# Mutating a minibinder against a bacterial polyketide cyclase

The target is a bacterial polyketide cyclase.

Target sequence: MTNYDLMSCWQIAAPREAVYRALGQPTDWPRWWLGLRRVEELGSCNERSNDQSNEHSNDRNHEQGTGRGYRYHWQSPLGYPLRFDIRVIRLYAPWLMVGQASGDVEGWGCWQLTEAAGGTLVRYRWRVRTTQPWMNLSAPLARPLFVWSHDAMMQSGAVGLSRWLQAPLGAGGCRR

Starting binder: MSEAEEKRKKVREFLEENGLDPDDPIGALFELLEGKNEEVLEEFLSLEKGREENFNFYDYYEDYLKKQ

Predicted starting complex, target first:
Amino acid sequence: MTNYDLMSCWQIAAPREAVYRALGQPTDWPRWWLGLRRVEELGSCNERSNDQSNEHSNDRNHEQGTGRGYRYHWQSPLGYPLRFDIRVIRLYAPWLMVGQASGDVEGWGCWQLTEAAGGTLVRYRWRVRTTQPWMNLSAPLARPLFVWSHDAMMQSGAVGLSRWLQAPLGAGGCRR
Amino acid sequence: MSEAEEKRKKVREFLEENGLDPDDPIGALFELLEGKNEEVLEEFLSLEKGREENFNFYDYYEDYLKKQ
């Protein structure tokens, strides 16, 4: 079982609210994120949609739109498919989006958006483990390749978002 | 002390008091989510929002340049 804890940073000359809206519509991501073949919204829209007369409890299932799920179908730069679901855990517009991953990877992802001079600093933290046997069998040799593949996918996302929003990328990224 | 420094200090102190890494707030967030420490999580997020609203981009960018 192989663990990864990665962070990517983008600087993009777009308003934070525009960046938040673009990232917050995952079903549109395949239109701009090269390597992402498809995103499907998982069917939870029929959950309790017709109960009503009672006041809604403030239980955790209704907090901040939690419970939405998305199935991502990635094609890695190394040629293998990567498929996982993201369940939305926390949304604090316009600065924070947290999701829990399951499938080919398990763990957490977090988008953090900060207003910066001339645009938005986008930070993405990805803390997961691989779950498939073939992903773990050659982990010592494969780890640098998976990290490289992740970095390539994130760079592709930065370029794609820049084109999608018609906003240039800045130079101030963090690649730690 | 600037307001940005004060907000950063509050987040760091909160993380230290709760046995979390003060240099890794997002990692701490994930730990709180895994541990289901809802009360601690909500207080952390309130402090982190305060830090976010007072983010100093020039300090961030200068630190980045020094690490080149």

All structures and binding outcomes here are computer predictions, not measurements.

## Step 1

The binder mutations Glu52Asn/Lys67Arg are predicted to be beneficial, and the variant becomes the running best. In helix 3, Glu52 forms a salt bridge with target Arg16. Asn52 gives this up but stays against target Trp95 and Thr114, adding hydrogen bonds to target Arg123 and the Leu113 backbone. Its short amide, both donor and acceptor, seems suited to this polar site. Arg67, in helix 4, brings a like charge near target Arg125, where lysine made no lasting contact. Asn52 is thus the likelier contributor, though it is not tested alone.

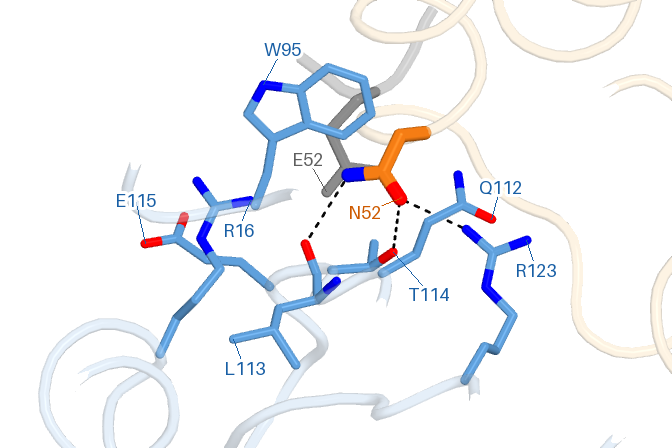
Glu52Asn near target Arg16, Trp95, Thr114 and Arg123, with the old side chain gray, the new one orange and target residues blue. These views use one predicted model apiece and draw its polar contacts as dashes; the description keeps to bonds found in a majority of the models.

## Step 2

Asp24Glu/Phe55Gln is predicted to be strongly deleterious, leaving no reliable binding arrangement. Both binder positions lie in loops: Asp24 pairs with target Arg125 and Arg127, and Phe55 rests on target Leu121 and Arg123. Glutamate keeps the charge but extends its reach, while glutamine removes a broad nonpolar surface. Either could be responsible.

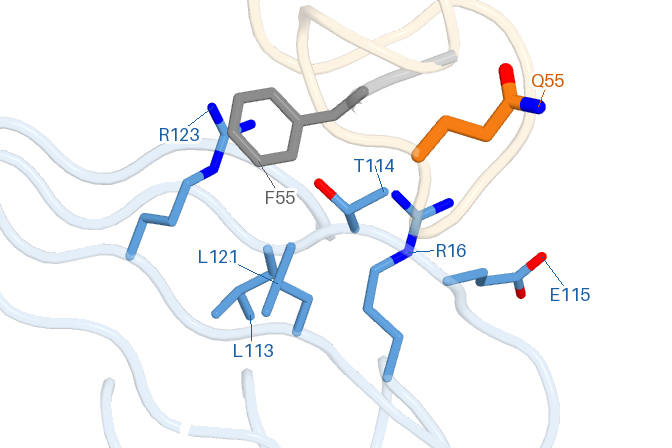
Phe55Gln overlaid on the earlier pose, near target Leu121 and Arg123.

## Step 3

Glu34Asp/Lys49Asp/Phe55Leu is predicted to be highly deleterious, and the binder's placement becomes uncertain. Glu34, in helix 2, lies against target Trp108 and hydrogen-bonds to it; Lys49, in helix 3, lies against target Trp95. Aspartate may be too short to cover either ring, and leucine offers less surface than Phe55.

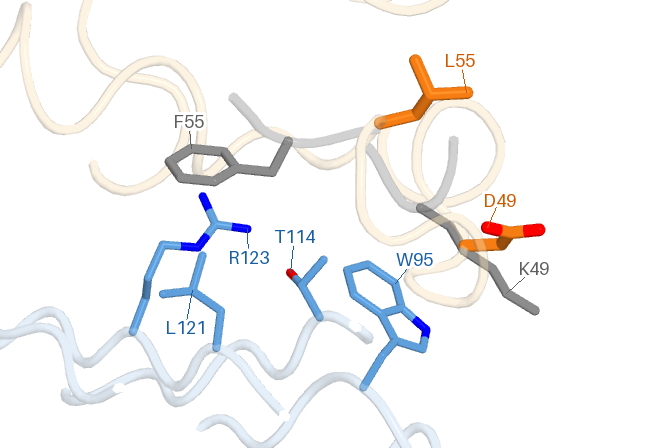
Phe55Leu and Lys49Asp overlaid on the earlier pose, near target Trp95, Leu121 and Arg123.

## Step 4

For Asp24Arg/Glu34Arg, the predicted effect is strongly deleterious, with no dependable pose. Reversing the binder's charge at position 24 would turn attraction to target Arg125 and Arg127 into repulsion. Arg34 also replaces a hydrogen-bond acceptor beside target Trp108 with a donor.

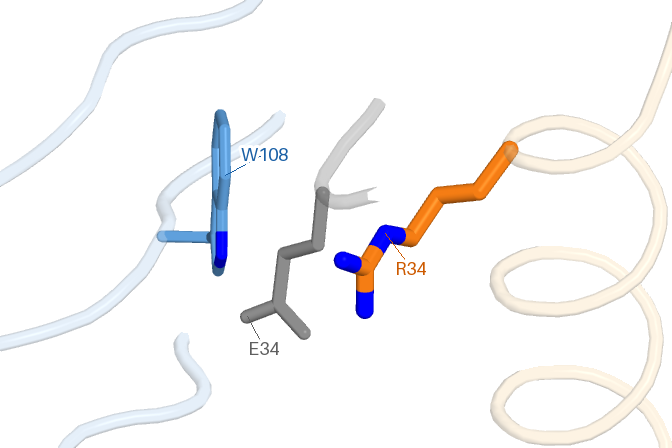
Glu34Arg overlaid on the earlier pose, beside target Trp108.

## Step 5

Glu38Asp/Tyr60Phe is predicted to be severely deleterious, and no convincing complex emerges. Shortening Glu38, in helix 3, may strain its salt bridge with target Arg90. Tyr60, in helix 4, touches target Met7, Cys9, Arg123 and Cys174, but phenylalanine preserves its ring. The contacts do not readily explain so large an effect.

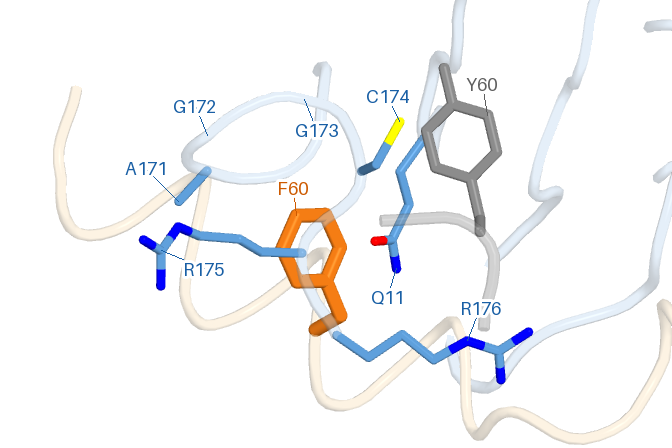
Tyr60Phe overlaid on the earlier pose, near target Gln11 and Cys174.

## Step 6

Leu33Ile/Glu34Tyr/Leu41Ile is predicted to be strongly deleterious, with the pose left unresolved. In the running best, Leu33 of helix 2 meets target Arg90 and Trp108, while Leu41 of helix 3 only grazes that arginine. Isoleucine branches close to the backbone and may fit these helical sites poorly. Tyrosine also replaces the Glu34 carboxylate with a bulky ring.

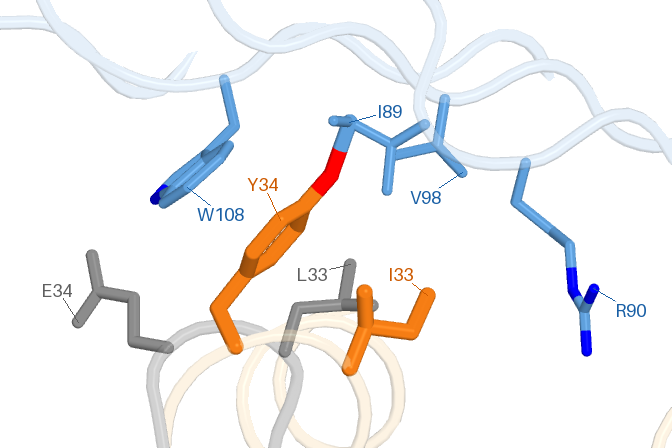
Glu34Tyr and Leu33Ile near target Arg90, Val98 and Trp108.

## Step 7

With Leu45Val/Asn52Tyr/Arg67Trp, the change is predicted to be highly deleterious, and no trustworthy pose remains. Valine shortens the helix 3 side chain that rests on target Tyr92, and tyrosine is unlikely to reproduce Asn52's compact hydrogen bonding. Removing the Arg67 charge from beside target Arg125 brings no apparent rescue.

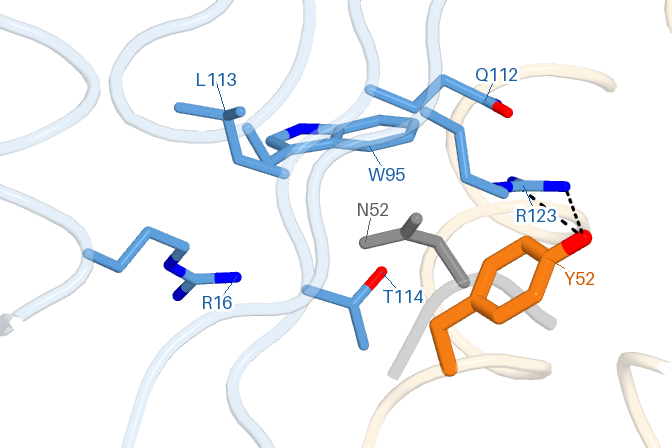
Asn52Tyr near target Trp95, Thr114 and Arg123.

## Step 8

Ile26Trp/Asn52Glu is predicted to be strongly deleterious, again without a well-defined complex. Ile26, in helix 2, sits against target Cys110, Gln112 and Arg125, where tryptophan may be too large. Since the starting binder docks with Glu52, suspicion falls mainly on Trp26.

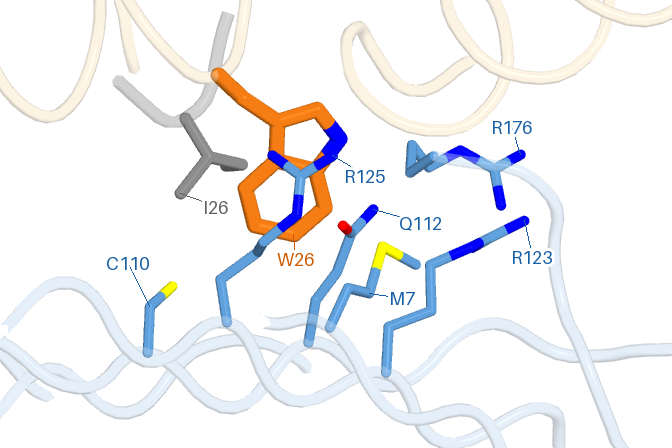
Ile26Trp near target Cys110, Gln112 and Arg125.

## Step 9

Asn52Glu/Phe55Leu is predicted to be deleterious. Glu52 recovers the salt bridge with target Arg16 but loses the hydrogen bonds to target Leu113 and Arg123. Leu55 only brushes target Thr114, whereas phenylalanine covered target Leu121 and Arg123. The binder shifts, and its Tyr60 leaves target Met7, Cys9 and Cys174. The restored charge pair apparently cannot offset these losses.

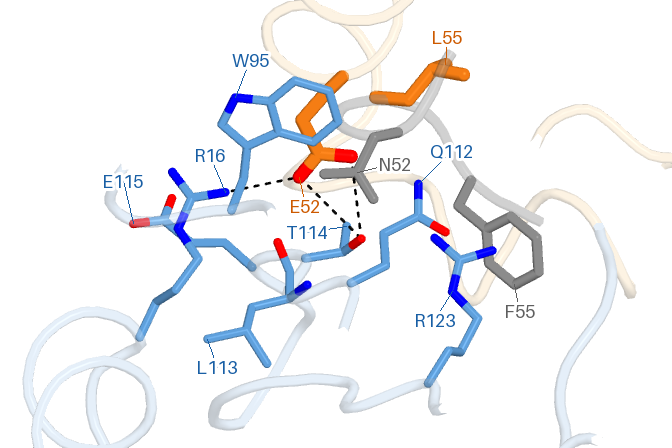
Asn52Glu and Phe55Leu near target Arg16, Trp95, Thr114 and Arg123.

## Step 10

Glu38Lys/Lys49Gln is predicted to be markedly deleterious. Neither new side chain keeps a stable contact, so the salt bridge with target Arg90 and the packing against target Trp95 both disappear. As the binder shifts, its Leu33 leaves target Arg90 and its Leu45 leaves target Tyr92. The original pair plausibly holds helix 3 in place.

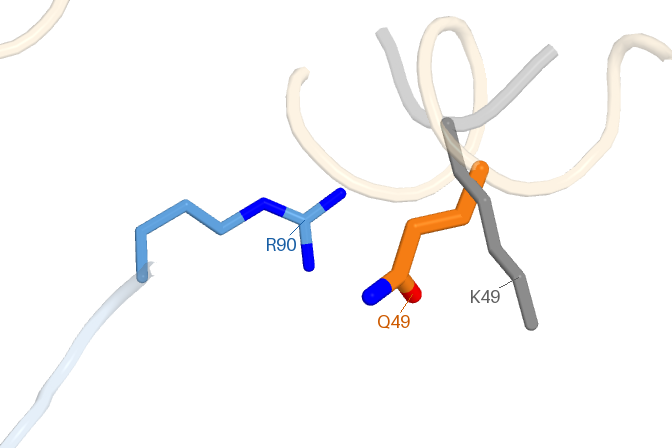
Lys49Gln with target Arg90, the earlier binder overlaid on the variant's pose.

## Step 11

Leu29Met/Phe57Thr/Tyr60Pro is predicted to be beneficial, and this variant takes over as the running best, retaining Asn52 and Arg67. In helix 2, Leu29 only skims target Val98 and Cys110; the longer, flexible methionine settles against both. Thr57, in a loop, and Pro60 make no persistent target contact, giving up the aromatic packing around target Cys174.

Elsewhere, binder Asp24 gains a salt bridge with target Arg176, binder Arg51 hydrogen-bonds to that residue's backbone, and binder Asn52 hydrogen-bonds to target Gln112. Better nonpolar packing and closer engagement of the target's tail may both help, but no mutation can be credited individually. Tyr60 is evidently dispensable in this setting.

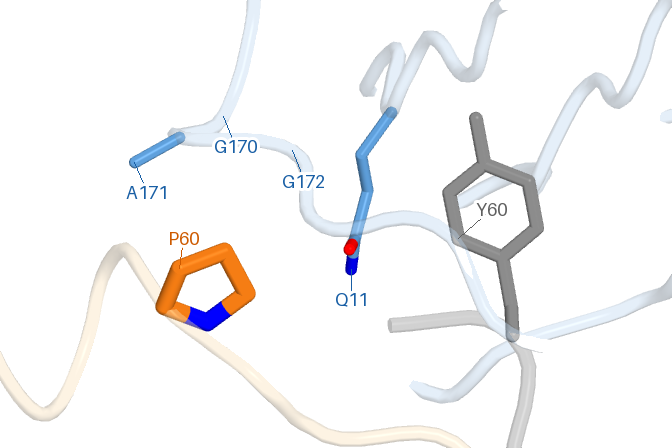
Tyr60Pro near target Gln11 and Ala171, the earlier binder overlaid on the variant's pose.

## Step 12

Lys49Met/Arg51Ser is predicted to be strongly deleterious. The binder adopts a different pose, with Met49 against target Cys110, Gln112, Arg123 and Arg125 instead of Trp95. Ser51, in helix 3, just reaches target Gln112 and lacks arginine's bond to the target Arg176 backbone. New contacts need not be gains when the whole interface moves.

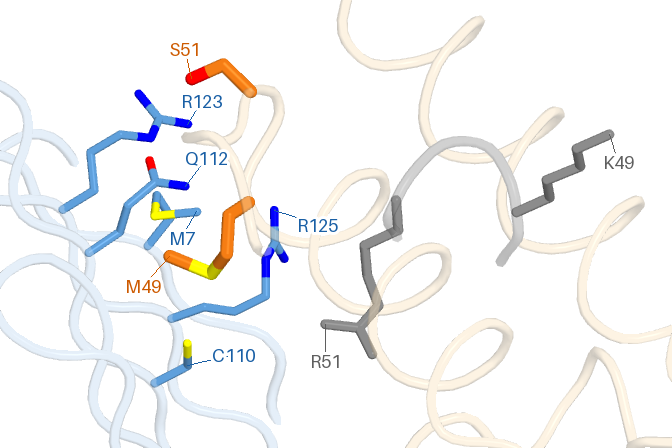
Lys49Met and Arg51Ser near target Cys110, Gln112 and Arg125, the earlier binder overlaid on the variant's pose.

## Step 13

The pair Ile26Lys/Arg51Lys is predicted to be severely deleterious and yields no reliable pose. Lysine puts a positive charge where Ile26 makes nonpolar contact with target Cys110 and Arg125, probably repelling the latter. Lys51 keeps arginine's charge but may not reproduce its bond to the target Arg176 backbone.

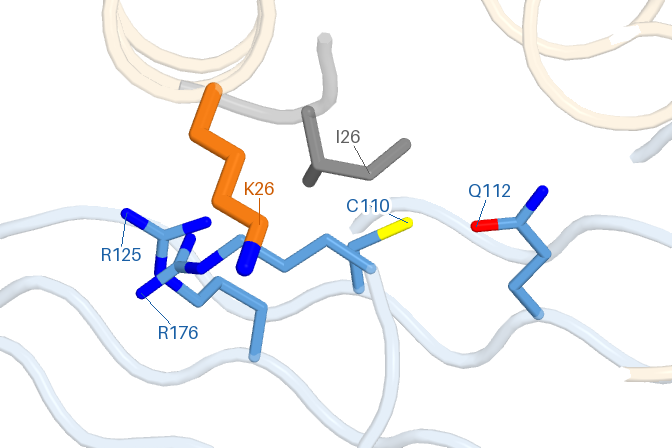
Ile26Lys overlaid on the earlier pose, near target Cys110 and Arg125.

## Step 14

Leu33Val/Leu41Trp is predicted to be deleterious. Val33 still touches target Trp108, and Trp41 turns a marginal contact into packing against target Arg90 and Tyr92, with a hydrogen bond to the tyrosine. Binder Met29, Phe30 and Leu45 also gain contacts. None of this explains the decline, although valine's low helix propensity could contribute.

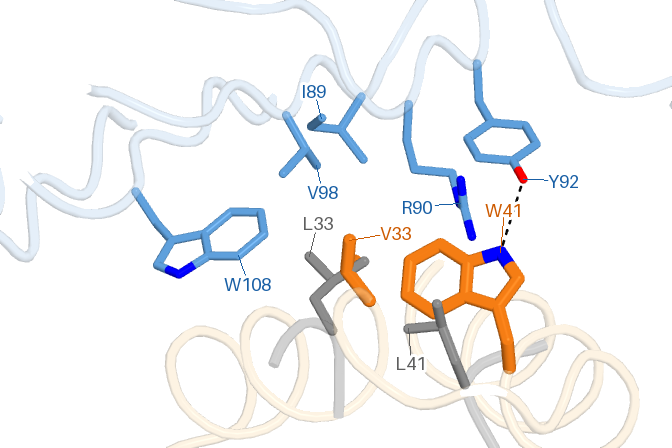
Leu33Val and Leu41Trp near target Arg90, Tyr92 and Trp108.

## Step 15

Glu34Leu/Glu48Tyr is predicted to be highly deleterious, leaving the binder without a credible placement. Each glutamate combines packing with hydrogen bonding: Glu34 at target Trp108, and Glu48, in helix 3, at target Trp95 and Gln112. Leucine cannot supply a side-chain hydrogen bond, and tyrosine would place its polar group differently.

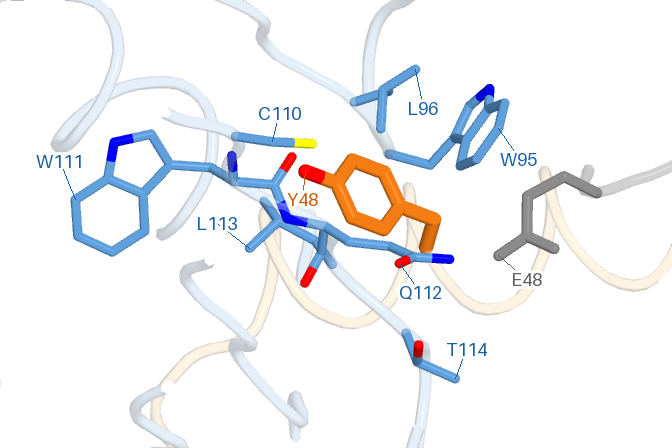
Glu48Tyr overlaid on the earlier pose, near target Trp95 and Gln112.

## Step 16

For Asp24Asn/Leu33Asn/Glu42Met, the prediction is a strongly deleterious effect and an undetermined pose. Asn24 keeps aspartate's shape without the charge that pairs with target Arg125, Arg127 and Arg176. Asn33 makes a nonpolar contact site at target Trp108 polar. Glu42, in helix 3, only skirts target Tyr92 and Arg90, so its replacement seems less likely to matter.

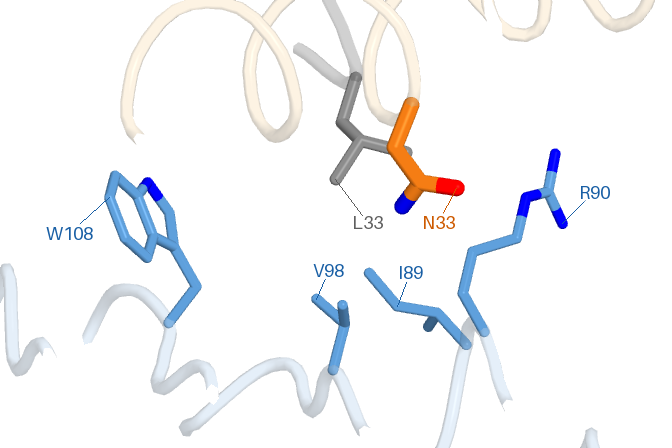
Leu33Asn near target Val98 and Trp108.

## Step 17

Asp24Val/Leu45Arg/Phe55Val is predicted to be severely deleterious, and no dependable complex forms. Val24 cannot make salt bridges, and Arg45 introduces charge where leucine meets target Tyr92. Val55 is probably too small for the surface Phe55 now spans, formed by target Thr114, Leu121, Arg123, Arg175 and Arg176.

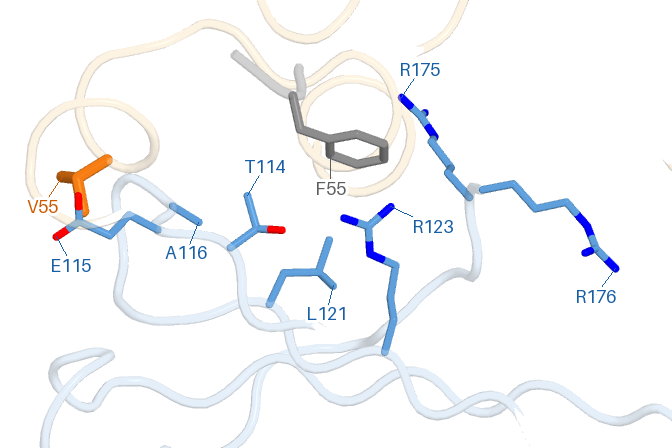
Phe55Val overlaid on the earlier pose, near target Leu121, Arg123 and Arg176.

## Step 18

Ile26Asp/Glu38Tyr is predicted to be strongly deleterious. Asp26 gains a salt bridge with target Arg125 and a hydrogen bond to target Gln112, but loses isoleucine's contact with target Cys110. Tyr38 touches target Arg90 without pairing with its charge. The binder shifts, separating its Asp24 and Arg51 from target Arg176 and breaking its Glu48 bond to target Gln112. The new polar contacts appear to be a poor exchange.

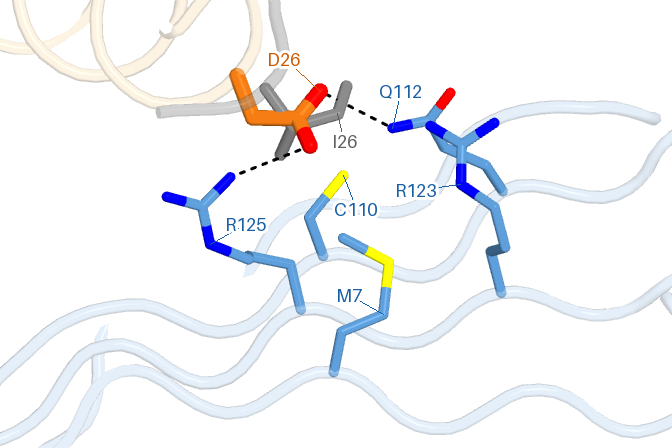
Ile26Asp near target Cys110, Gln112 and Arg125.

## What the predictions favor

The best design overall comes from step 11 and carries Leu29Met/Glu52Asn/Phe57Thr/Tyr60Pro/Lys67Arg. Its interface is confidently modelled, and its predicted binding is far better than that of the starting binder.

Final binder: MSEAEEKRKKVREFLEENGLDPDDPIGAMFELLEGKNEEVLEEFLSLEKGRNENFNTYDPYEDYLKRQ

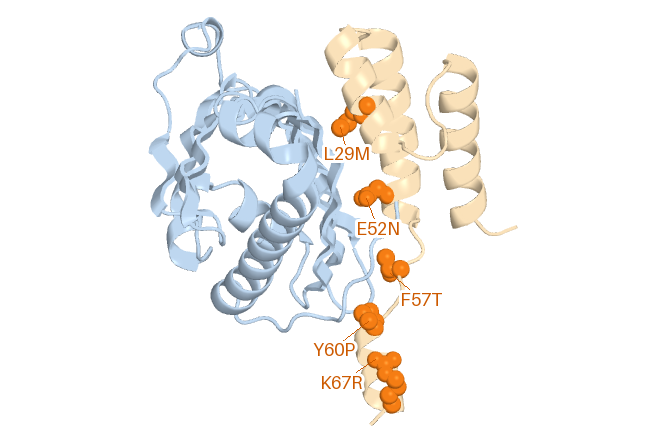
The final complex, with the target pale blue, the binder pale orange and side chains that differ from the start as orange spheres.

The predictions favor nonpolar binder side chains against the target's strands: Ile26, Met29, Phe30 and Leu33 across the surface formed by target Val98, Trp108, Cys110 and Arg125, Leu45 on target Tyr92, and an aromatic Phe55 over target Leu121 and Arg123. Binder acids meet the target's arginines, with Asp24 facing Arg125, Arg127 and Arg176, Glu38 facing Arg90, and Glu53 facing Arg16. The long binder side chains Glu34, Glu48 and Lys49 lie along the target's tryptophans. Binder Asn52 supplies a compact amide near target Thr114, and binder Arg51 holds the target's tail.

The predictions disfavor removing or shortening those acids at binder positions 24, 34 and 38, placing charge or extra bulk at 26, shrinking 55, and trading established packing for new polar contacts. Because every step combines mutations, and binder Phe30 and Glu53 are never varied, these preferences are inferences rather than isolated effects.